Scientist: The target is a carbonic anhydrase from Actinomycetes: MPPSVRPDSPPPSEGRPSTPAQAWAALAEGNERFAVERSSGAGSASRRAELVTEQRPFALVVGCSDSRVPAEFVFDADLGDLFVVRTAGHVVDAAVLGSVEYGVQVLGVPLVVVLGHERCGAVAAALDALDGGSVPGGYVRDIVERVAPSILWARQGRARDDDPTAEAAIVGASHVRATANLLRERSAVLGAAVAEGRAAVVGAAYELATGRVSLLEGADSVSAS

The starting design is a 63-residue minibinder: DDEEDIEDMIEQLLQWIREYPNPEFEYMVLDLIREVNRGDKGAQKLLRAAYRYYKRVYEKRNR

Predicted complex (target, then binder):
């Protein structure tokens, strides 16, 4: 048999994100299209066929399981664009850490996004439990226990607001930041990639009413040079 | 008194880290211990609040 002949690959499309800054720009542009109702078509049969033998996502999203916040819709991403990990309240366990490390180490994603959102049910449940409400039973208790540190941090040294909606938003932002920091500090694989500039971690929040994502932390790591 | 027990509280928090896997709790506790060791009184207050909350959580889990 002669050496195998590979079909000529088309050149990579110009603009496929390969750096943290390029990846974030692509996500932000996709979110702009989503927010103004100009989403692209996604999921074509030809796109499926392209992906049969490999995937090359340009970002990894650690987000909430909330049915209103699917990452591919929010960022107007196609099949193969994102590696997605979702849990209620974007809480972290070994499987989440392993999935993040897989995206960074095996798939070479240049960007990890922790995506929170307003009116998160896990945040609300944790606030209720911390404020003297019932502690949920079963594994929902585990979710509450993992969100509680973010509440405690958010309340440190702050004047408390009687408006529960304002507090929940502040706690949600704290939880995004805490999750991003946890990923950077707990994973030696991610930490090394970040230190070497191969990847970045950012925290972002999705606003349900407007469809817009805004950056909460990590902006310097995704700034264009 | 709570202030006199900070080393005992830290010991208990570290035991819970080993007993109940929770990366967010572990990250918070270890971060706060570092800040307490630097003399940060706000971090000490937060460690006490964490101790009070997780004591309720983990005592209930064991019952």
């Amino acid at each position: 048999m002669p050496p195998s002949v590979r079909p000529d690959s088309p050149p990579p499309s110009e603009g496929r994100p390969s750096t943290p800054a390029q990846a974030w720009a692509a996500l932000a542009e996709g979110n702009e299209r989503f927010a103004v109702e100009r989403s692209s078509g996604a999921g074509s049969a030809s796109r499926r066929a392209e992906l049969v033998t490999e995937q090359r996502p340009f970002a990894l999203v650690v987000g909430c399981s909330d049915s209103r916040v699917p990452a591919e819709f929010v960022f107007d991403a196609d099949l193969g664009d994102l590696f997605v990990v979702r849990t209620a309240g974007h809480v972290v366990d070994a499987a989440v850490l392993g999935s993040v490390e897989y995206g960074v180490q095996v798939l070479g994603v240049p960007l990890v996004v922790v995506l929170g959102h307003e009116r998160c049910g896990a945040v609300a449940a944790a606030l209720d439990a911390l404020d003297g409400g019932s502690v949920p039973g079963g594994y929902v208790r585990d979710i509450v226990e993992r969100v509680a540190p973010s509440i405690l941090w958010a309340r440190q040294g702050r004047a408390r607001d009687d408006d529960p909606t304002a507090e929940a938003a502040i706690v949600g932002a704290s939880h995004v930041r805490a999750t991003a920091n946890l990923l950077r500090e707990r994973s030696a694989v991610l930490g090394a990639a970040v230190a070497e500039g191969r990847a970045a971690v950012v925290g972002a929040a999705y606003e349900l009413a407007t469809g817009r994502v805004s950056l909460l932390e990590g902006a310097d790591s995704v700034s264009a040079s | 008194d709570d202030e006199e027990d900070i080393e005992d509280m830290i010991e208990q928090l570290l035991q819970w880290i080993r007993e109940y896997p929770n990366p967010e709790f572990e990250y918070m506790v270890l971060d706060l211990i570092r800040e307490v060791n630097r003399g940060d009184k706000g971090a000490q207050k937060l460690l006490r609040a964490a101790y009070r909350y997780y004591k309720r959580v983990y005592e209930k889990r064991n019952r």

How does it sit?

Colleague: The structures and binding effects here are all computed, not measured. Residues numbered above 63 are the target's. On binder helix 2, E24 and E26 form salt bridges with target R146 and R186, while Y27 and M28 cover a hydrophobic patch around W153. Helix 3 runs from L46, on that patch, to R61, beside target R141 and E145. This design is our first template, meaning the best so far, from which each mutant is made.

Scientist: What about N to Y at position 22 with P to K at position 23?

Colleague: Loop residue N22 hydrogen-bonds to the target's E145 backbone, and P23 rests on L182. The pair is predicted to be strongly deleterious. No reliable pose emerges, perhaps because the turn into helix 2 is disturbed.

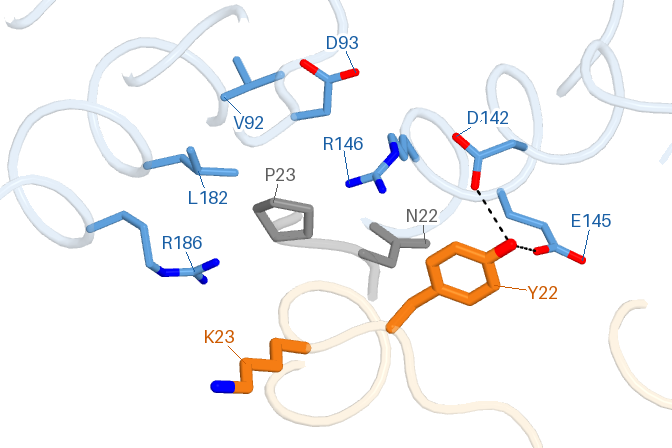
N to Y at position 22 and P to K at position 23 near target E145, R146 and L182, with old side chains gray, new ones orange and target residues blue. Dashes in these pictures mark polar contacts in a single prediction; a bond that most other predictions lack is treated as absent in the text.

Scientist: And A to Y at position 49 with K to I at position 60?

Colleague: On helix 3, A49 grazes target L152 and K60 grazes V135. The predicted effect is strongly negative. The binder cannot be placed with confidence; tyrosine may be too large for alanine's space.

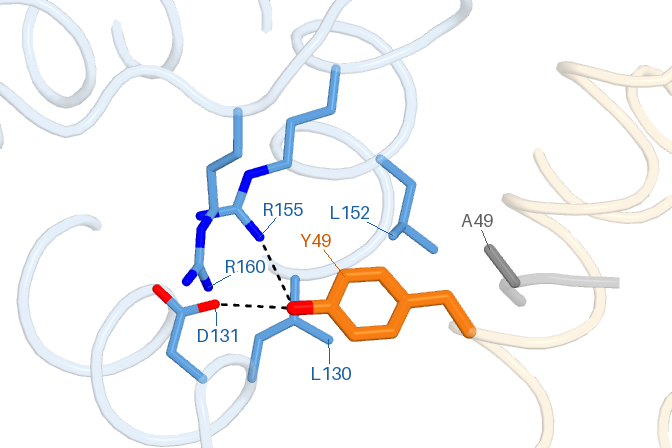
A to Y at position 49, near target L130, L152 and R155.

Scientist: What does Y to E at position 27 do?

Colleague: Y27 lies against target W153, N181, L182 and E185. This mutant is expected to be a weaker binder. E27 makes no lasting contact and the pose shifts, probably because a carboxylate suits neither the hydrophobic patch nor acidic E185.

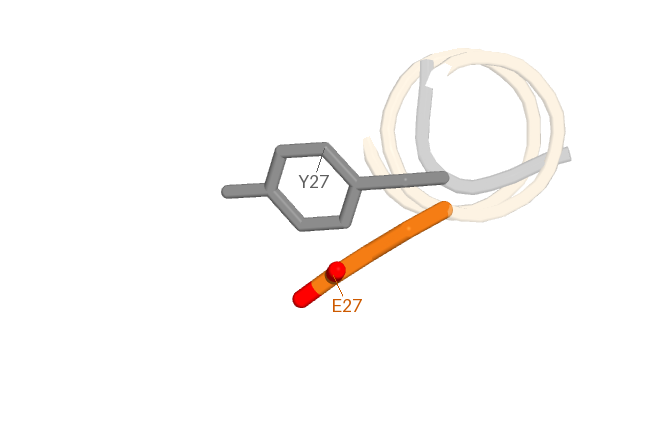
Y to E at position 27, with the old binder laid onto the new pose.

Scientist: How about Y to F at position 53 and Y to K at position 54?

Colleague: Y53 touches target L130 and A148; Y54 touches P149 and hydrogen-bonds to the E145 backbone. The predicted effect is negative. F53 contacts more of the surface and K54 pairs with E145, but these gains may not repay the hydrogen bonds lost from Y54 and binder G42.

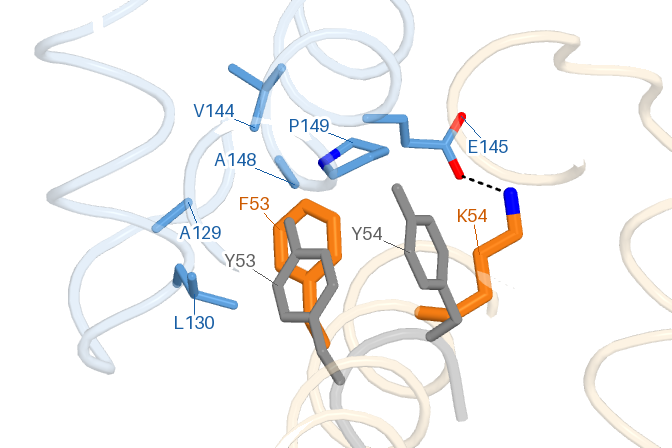
Y to F at position 53 and Y to K at position 54, near target L130, E145 and P149.

Scientist: Take E to K at position 26 with R to N at position 61.

Colleague: E26 forms a salt bridge with target R186, and R61 another with E145. Together the mutations are predicted to be highly deleterious. The pose becomes uncertain, plausibly because both bridges go and K26 would face a positive charge.

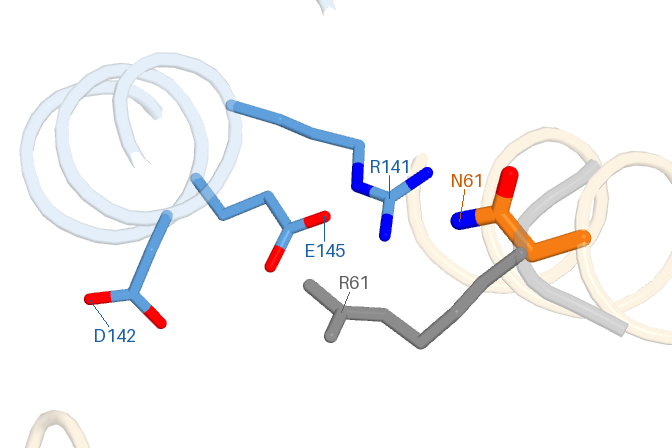
R to N at position 61, laid onto the earlier pose near target R141, D142 and E145.

Scientist: And D to H at position 31?

Colleague: D31, on helix 2, only brushes target W153. The mutation is predicted to be beneficial and enters the template. H31 settles against W153, whose indole probably prefers a ring to a carboxylate.

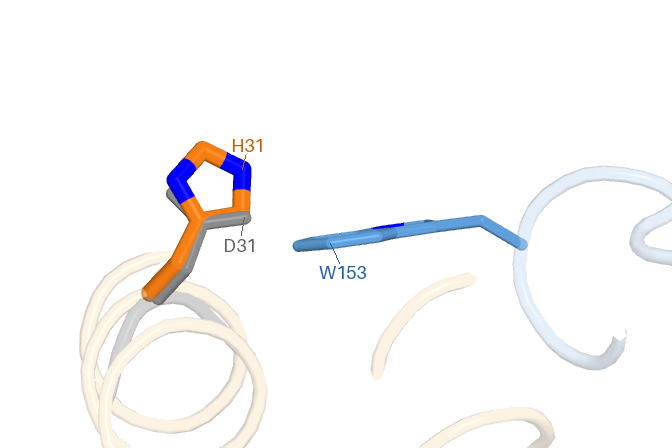
D to H at position 31, beside target W153.

Scientist: What of M to L at position 28, L to F at position 46 and Y to L at position 54?

Colleague: Between them, the old residues cover target P149, L152, W153 and Q156. A much weaker binder is expected. No dependable pose remains, suggesting that shape matters here as well as hydrophobicity.

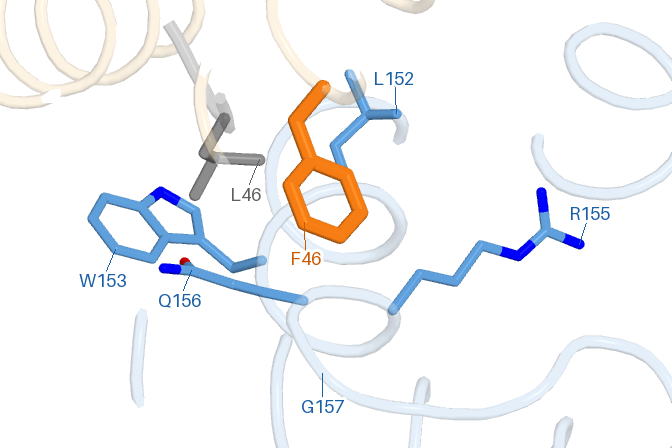
L to F at position 46, near target L152, W153 and Q156.

Scientist: What about K to Q at position 60?

Colleague: K60 has no stable target contact in this template. The predicted effect is strongly negative. Q60 hydrogen-bonds to the target's V135 backbone, while binder Y27 loses L182 and R34 loses its bridge to E185. Those contacts hardly explain so large a drop.

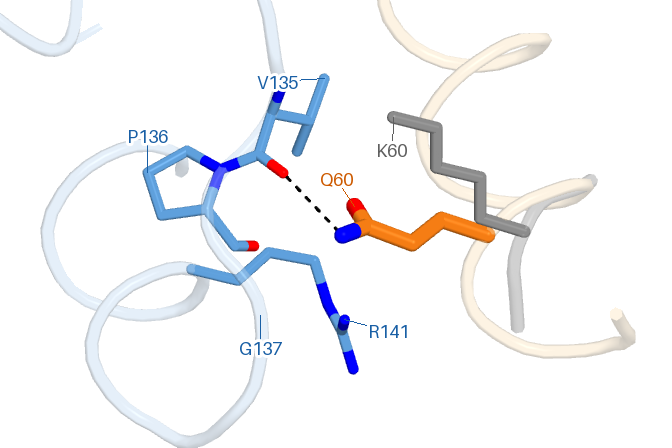
K to Q at position 60 near target V135 and R141, with the old binder laid onto the new pose.

Scientist: And E to Y at position 24 with E to L at position 26?

Colleague: These glutamates pair with target R146 and R186. Replacing both is predicted to be severely deleterious. The binder finds no convincing placement, probably because those arginines lose their acidic partners.

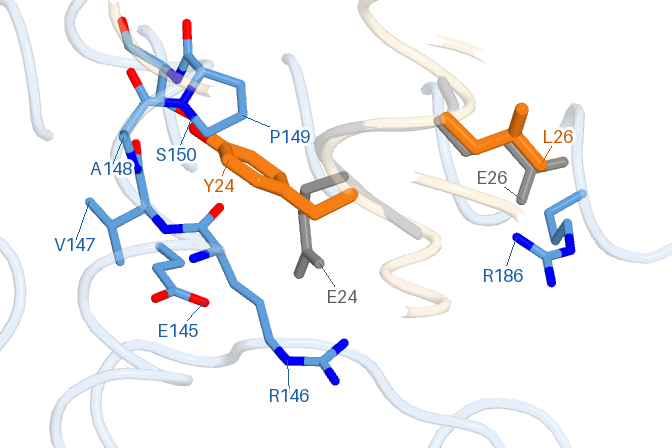
E to Y at position 24 and E to L at position 26, laid onto the earlier pose near target R146 and R186.

Scientist: Consider M to V at position 28, R to K at position 56 and K to Q at position 60.

Colleague: M28 sits on target P149, L152 and W153; the other two make no lasting contact. This mutant is expected to be a much stronger binder and becomes the template. V28 keeps the same partners, K56 hydrogen-bonds to the backbone of target G132 and G133, and Q60 to R141 and the V135 backbone. The pose shifts, bringing binder E24 to R186 and F25 onto P149. Since Q60 alone is predicted to be deleterious, the combination may work by reseating the binder.

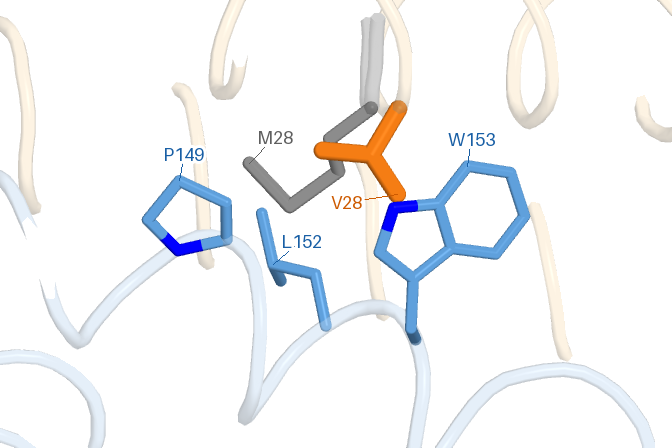
M to V at position 28 near target P149, L152 and W153, with the old binder laid onto the new pose.

Scientist: What about L to E at position 46 with V to K at position 57?

Colleague: L46 leans on target R155 and Q156, while V57 skims V135, R141 and E145. The predicted effect is very negative. E46 keeps only R155, and K57 pairs with E145 but approaches R141. Lost packing and charge repulsion may outweigh the new bridge.

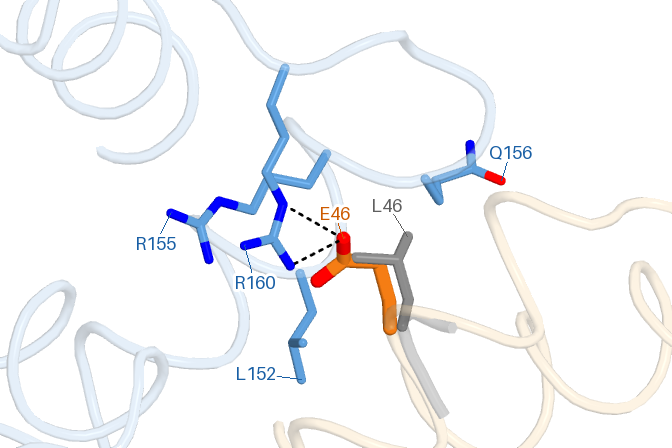
L to E at position 46, near target L152, R155 and Q156.

Scientist: And E to L at position 24, F to L at position 25 and R to F at position 61?

Colleague: E24 pairs with target R186, F25 covers P149 and L152, and R61 pairs with D142 and E145. The set is predicted to be strongly deleterious. The binder docks differently, with both leucines on target L130 and F61 unengaged, possibly because the charge pairs help set its orientation.

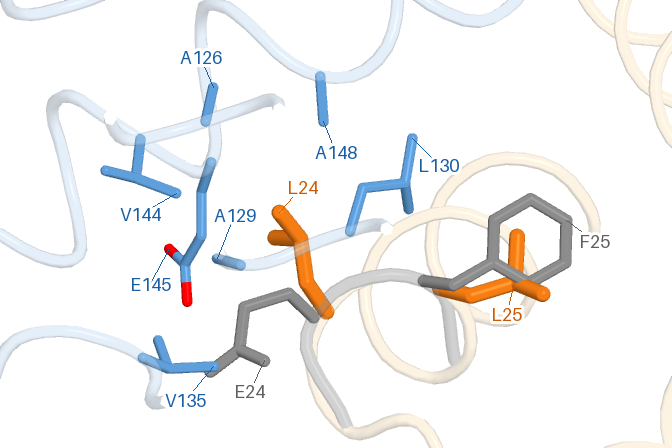
E to L at position 24 and F to L at position 25 near target L130 and V144, with the old binder laid onto the new pose.

Scientist: How about E to A at position 24 with R to Q at position 61?

Colleague: These residues make the same bridges, and E24 also touches target P149 and L182. A far weaker binder is expected. No trustworthy pose appears even with F25 retained, which again suggests that at least one of them helps anchor the binder.

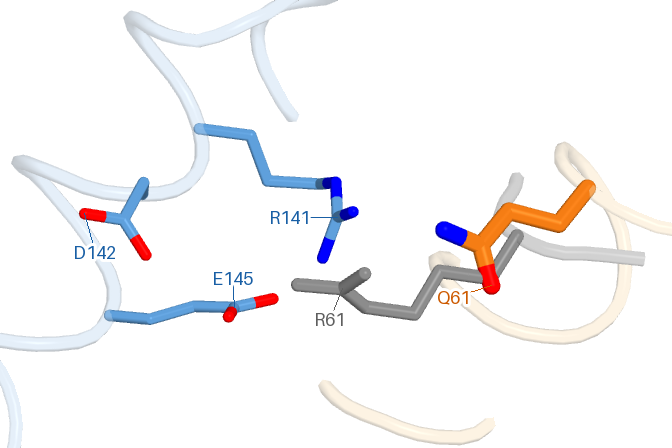
R to Q at position 61, near target R141, D142 and E145.

Scientist: What does V to H at position 28 do?

Colleague: V28 nestles among target P149, L152 and W153. The mutation is predicted to be highly deleterious. Placement becomes uncertain; a rigid polar ring probably fits poorly where methionine and valine are accepted.

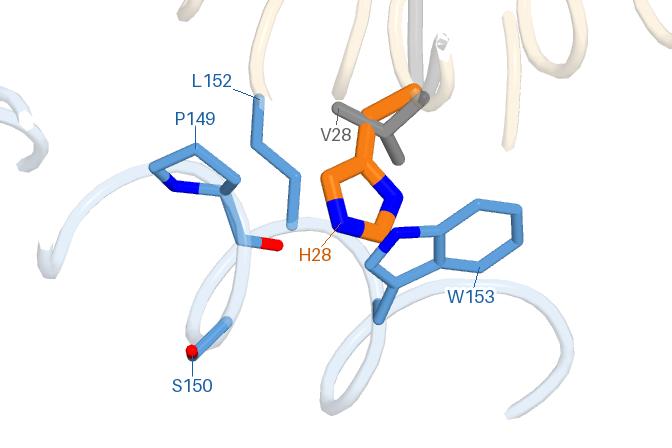
V to H at position 28, laid onto the earlier pose near target P149, L152 and W153.

Scientist: And F to S at position 25?

Colleague: F25 covers target P149 and L152. The predicted effect is strongly negative. Serine merely brushes E145 and P149, and binder N22 loses its hydrogen bond to the E145 backbone. The ring likely supplies needed hydrophobic bulk.

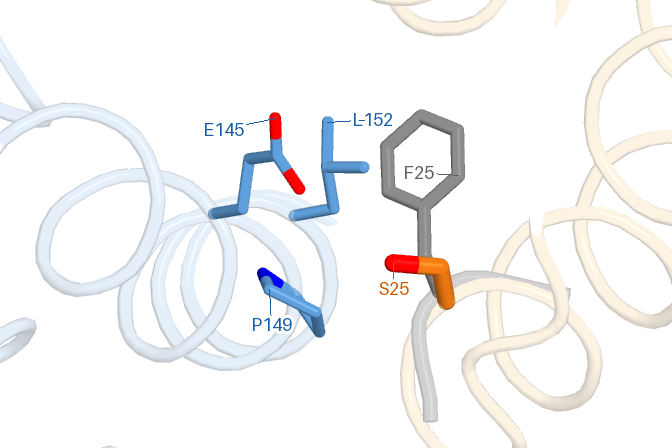
F to S at position 25, near target E145, P149 and L152.

Scientist: What about Y to K at position 54 with R to Y at position 61?

Colleague: Y54 now lacks a stable contact, and R61 pairs with target D142 and E145 but sits near positive R141. The pair is predicted to be beneficial and joins the template. K54 takes over the E145 bridge, while Y61 lies against R141, plausibly relieving repulsion. Unlike in the earlier K54 mutant, Y54 has no hydrogen bond to the target to lose.

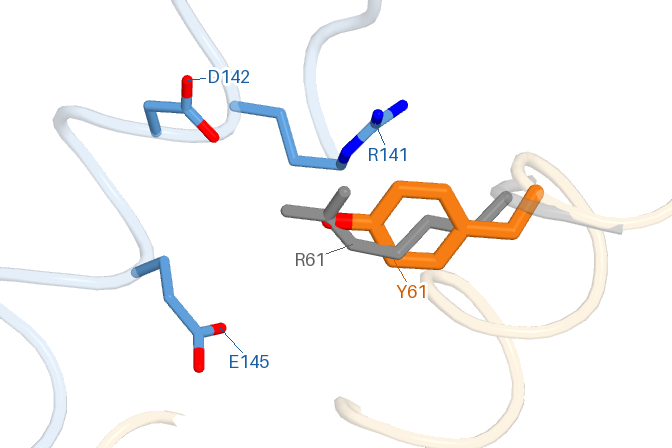
R to Y at position 61, near target R141, D142 and E145.

Scientist: Which design is best overall?

Colleague: That one, expected to be a much stronger binder than the start. It carries V28, H31, K54, K56, Q60 and Y61: DDEEDIEDMIEQLLQWIREYPNPEFEYVVLHLIREVNRGDKGAQKLLRAAYRYKKKVYEQYNR

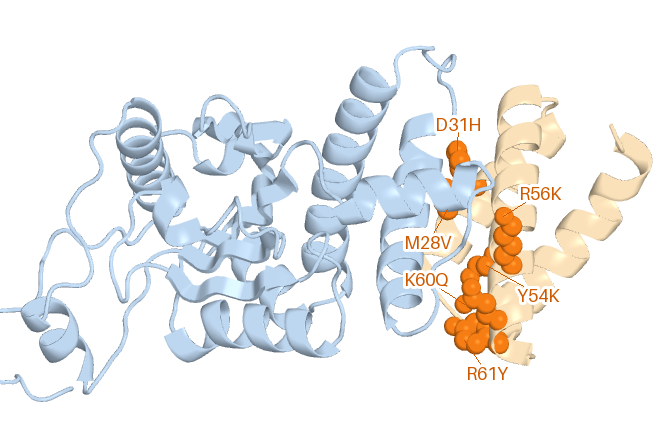
The final complex, with the target pale blue, the binder pale orange and side chains that differ from the start as orange spheres.

Scientist: So what does this target want?

Colleague: The predictions favor covering target P149, L152 and W153 with a large hydrophobic residue at binder position 25, a compact nonpolar one at 28, histidine at 31 and leucine at 46. Around these, they favor an acid at 24 for target R186, N22, Y53 and K54 around E145, hydrogen-bond donors at 56 and 60 for the backbone from G132 to V135, and tyrosine at 61 against R141. Much of this rests on combined mutations or modelled contacts, so individual credit is uncertain. They disfavor serine at 25, glutamate at 27, histidine at 28, Q60 introduced alone, and removing salt bridges without replacing them.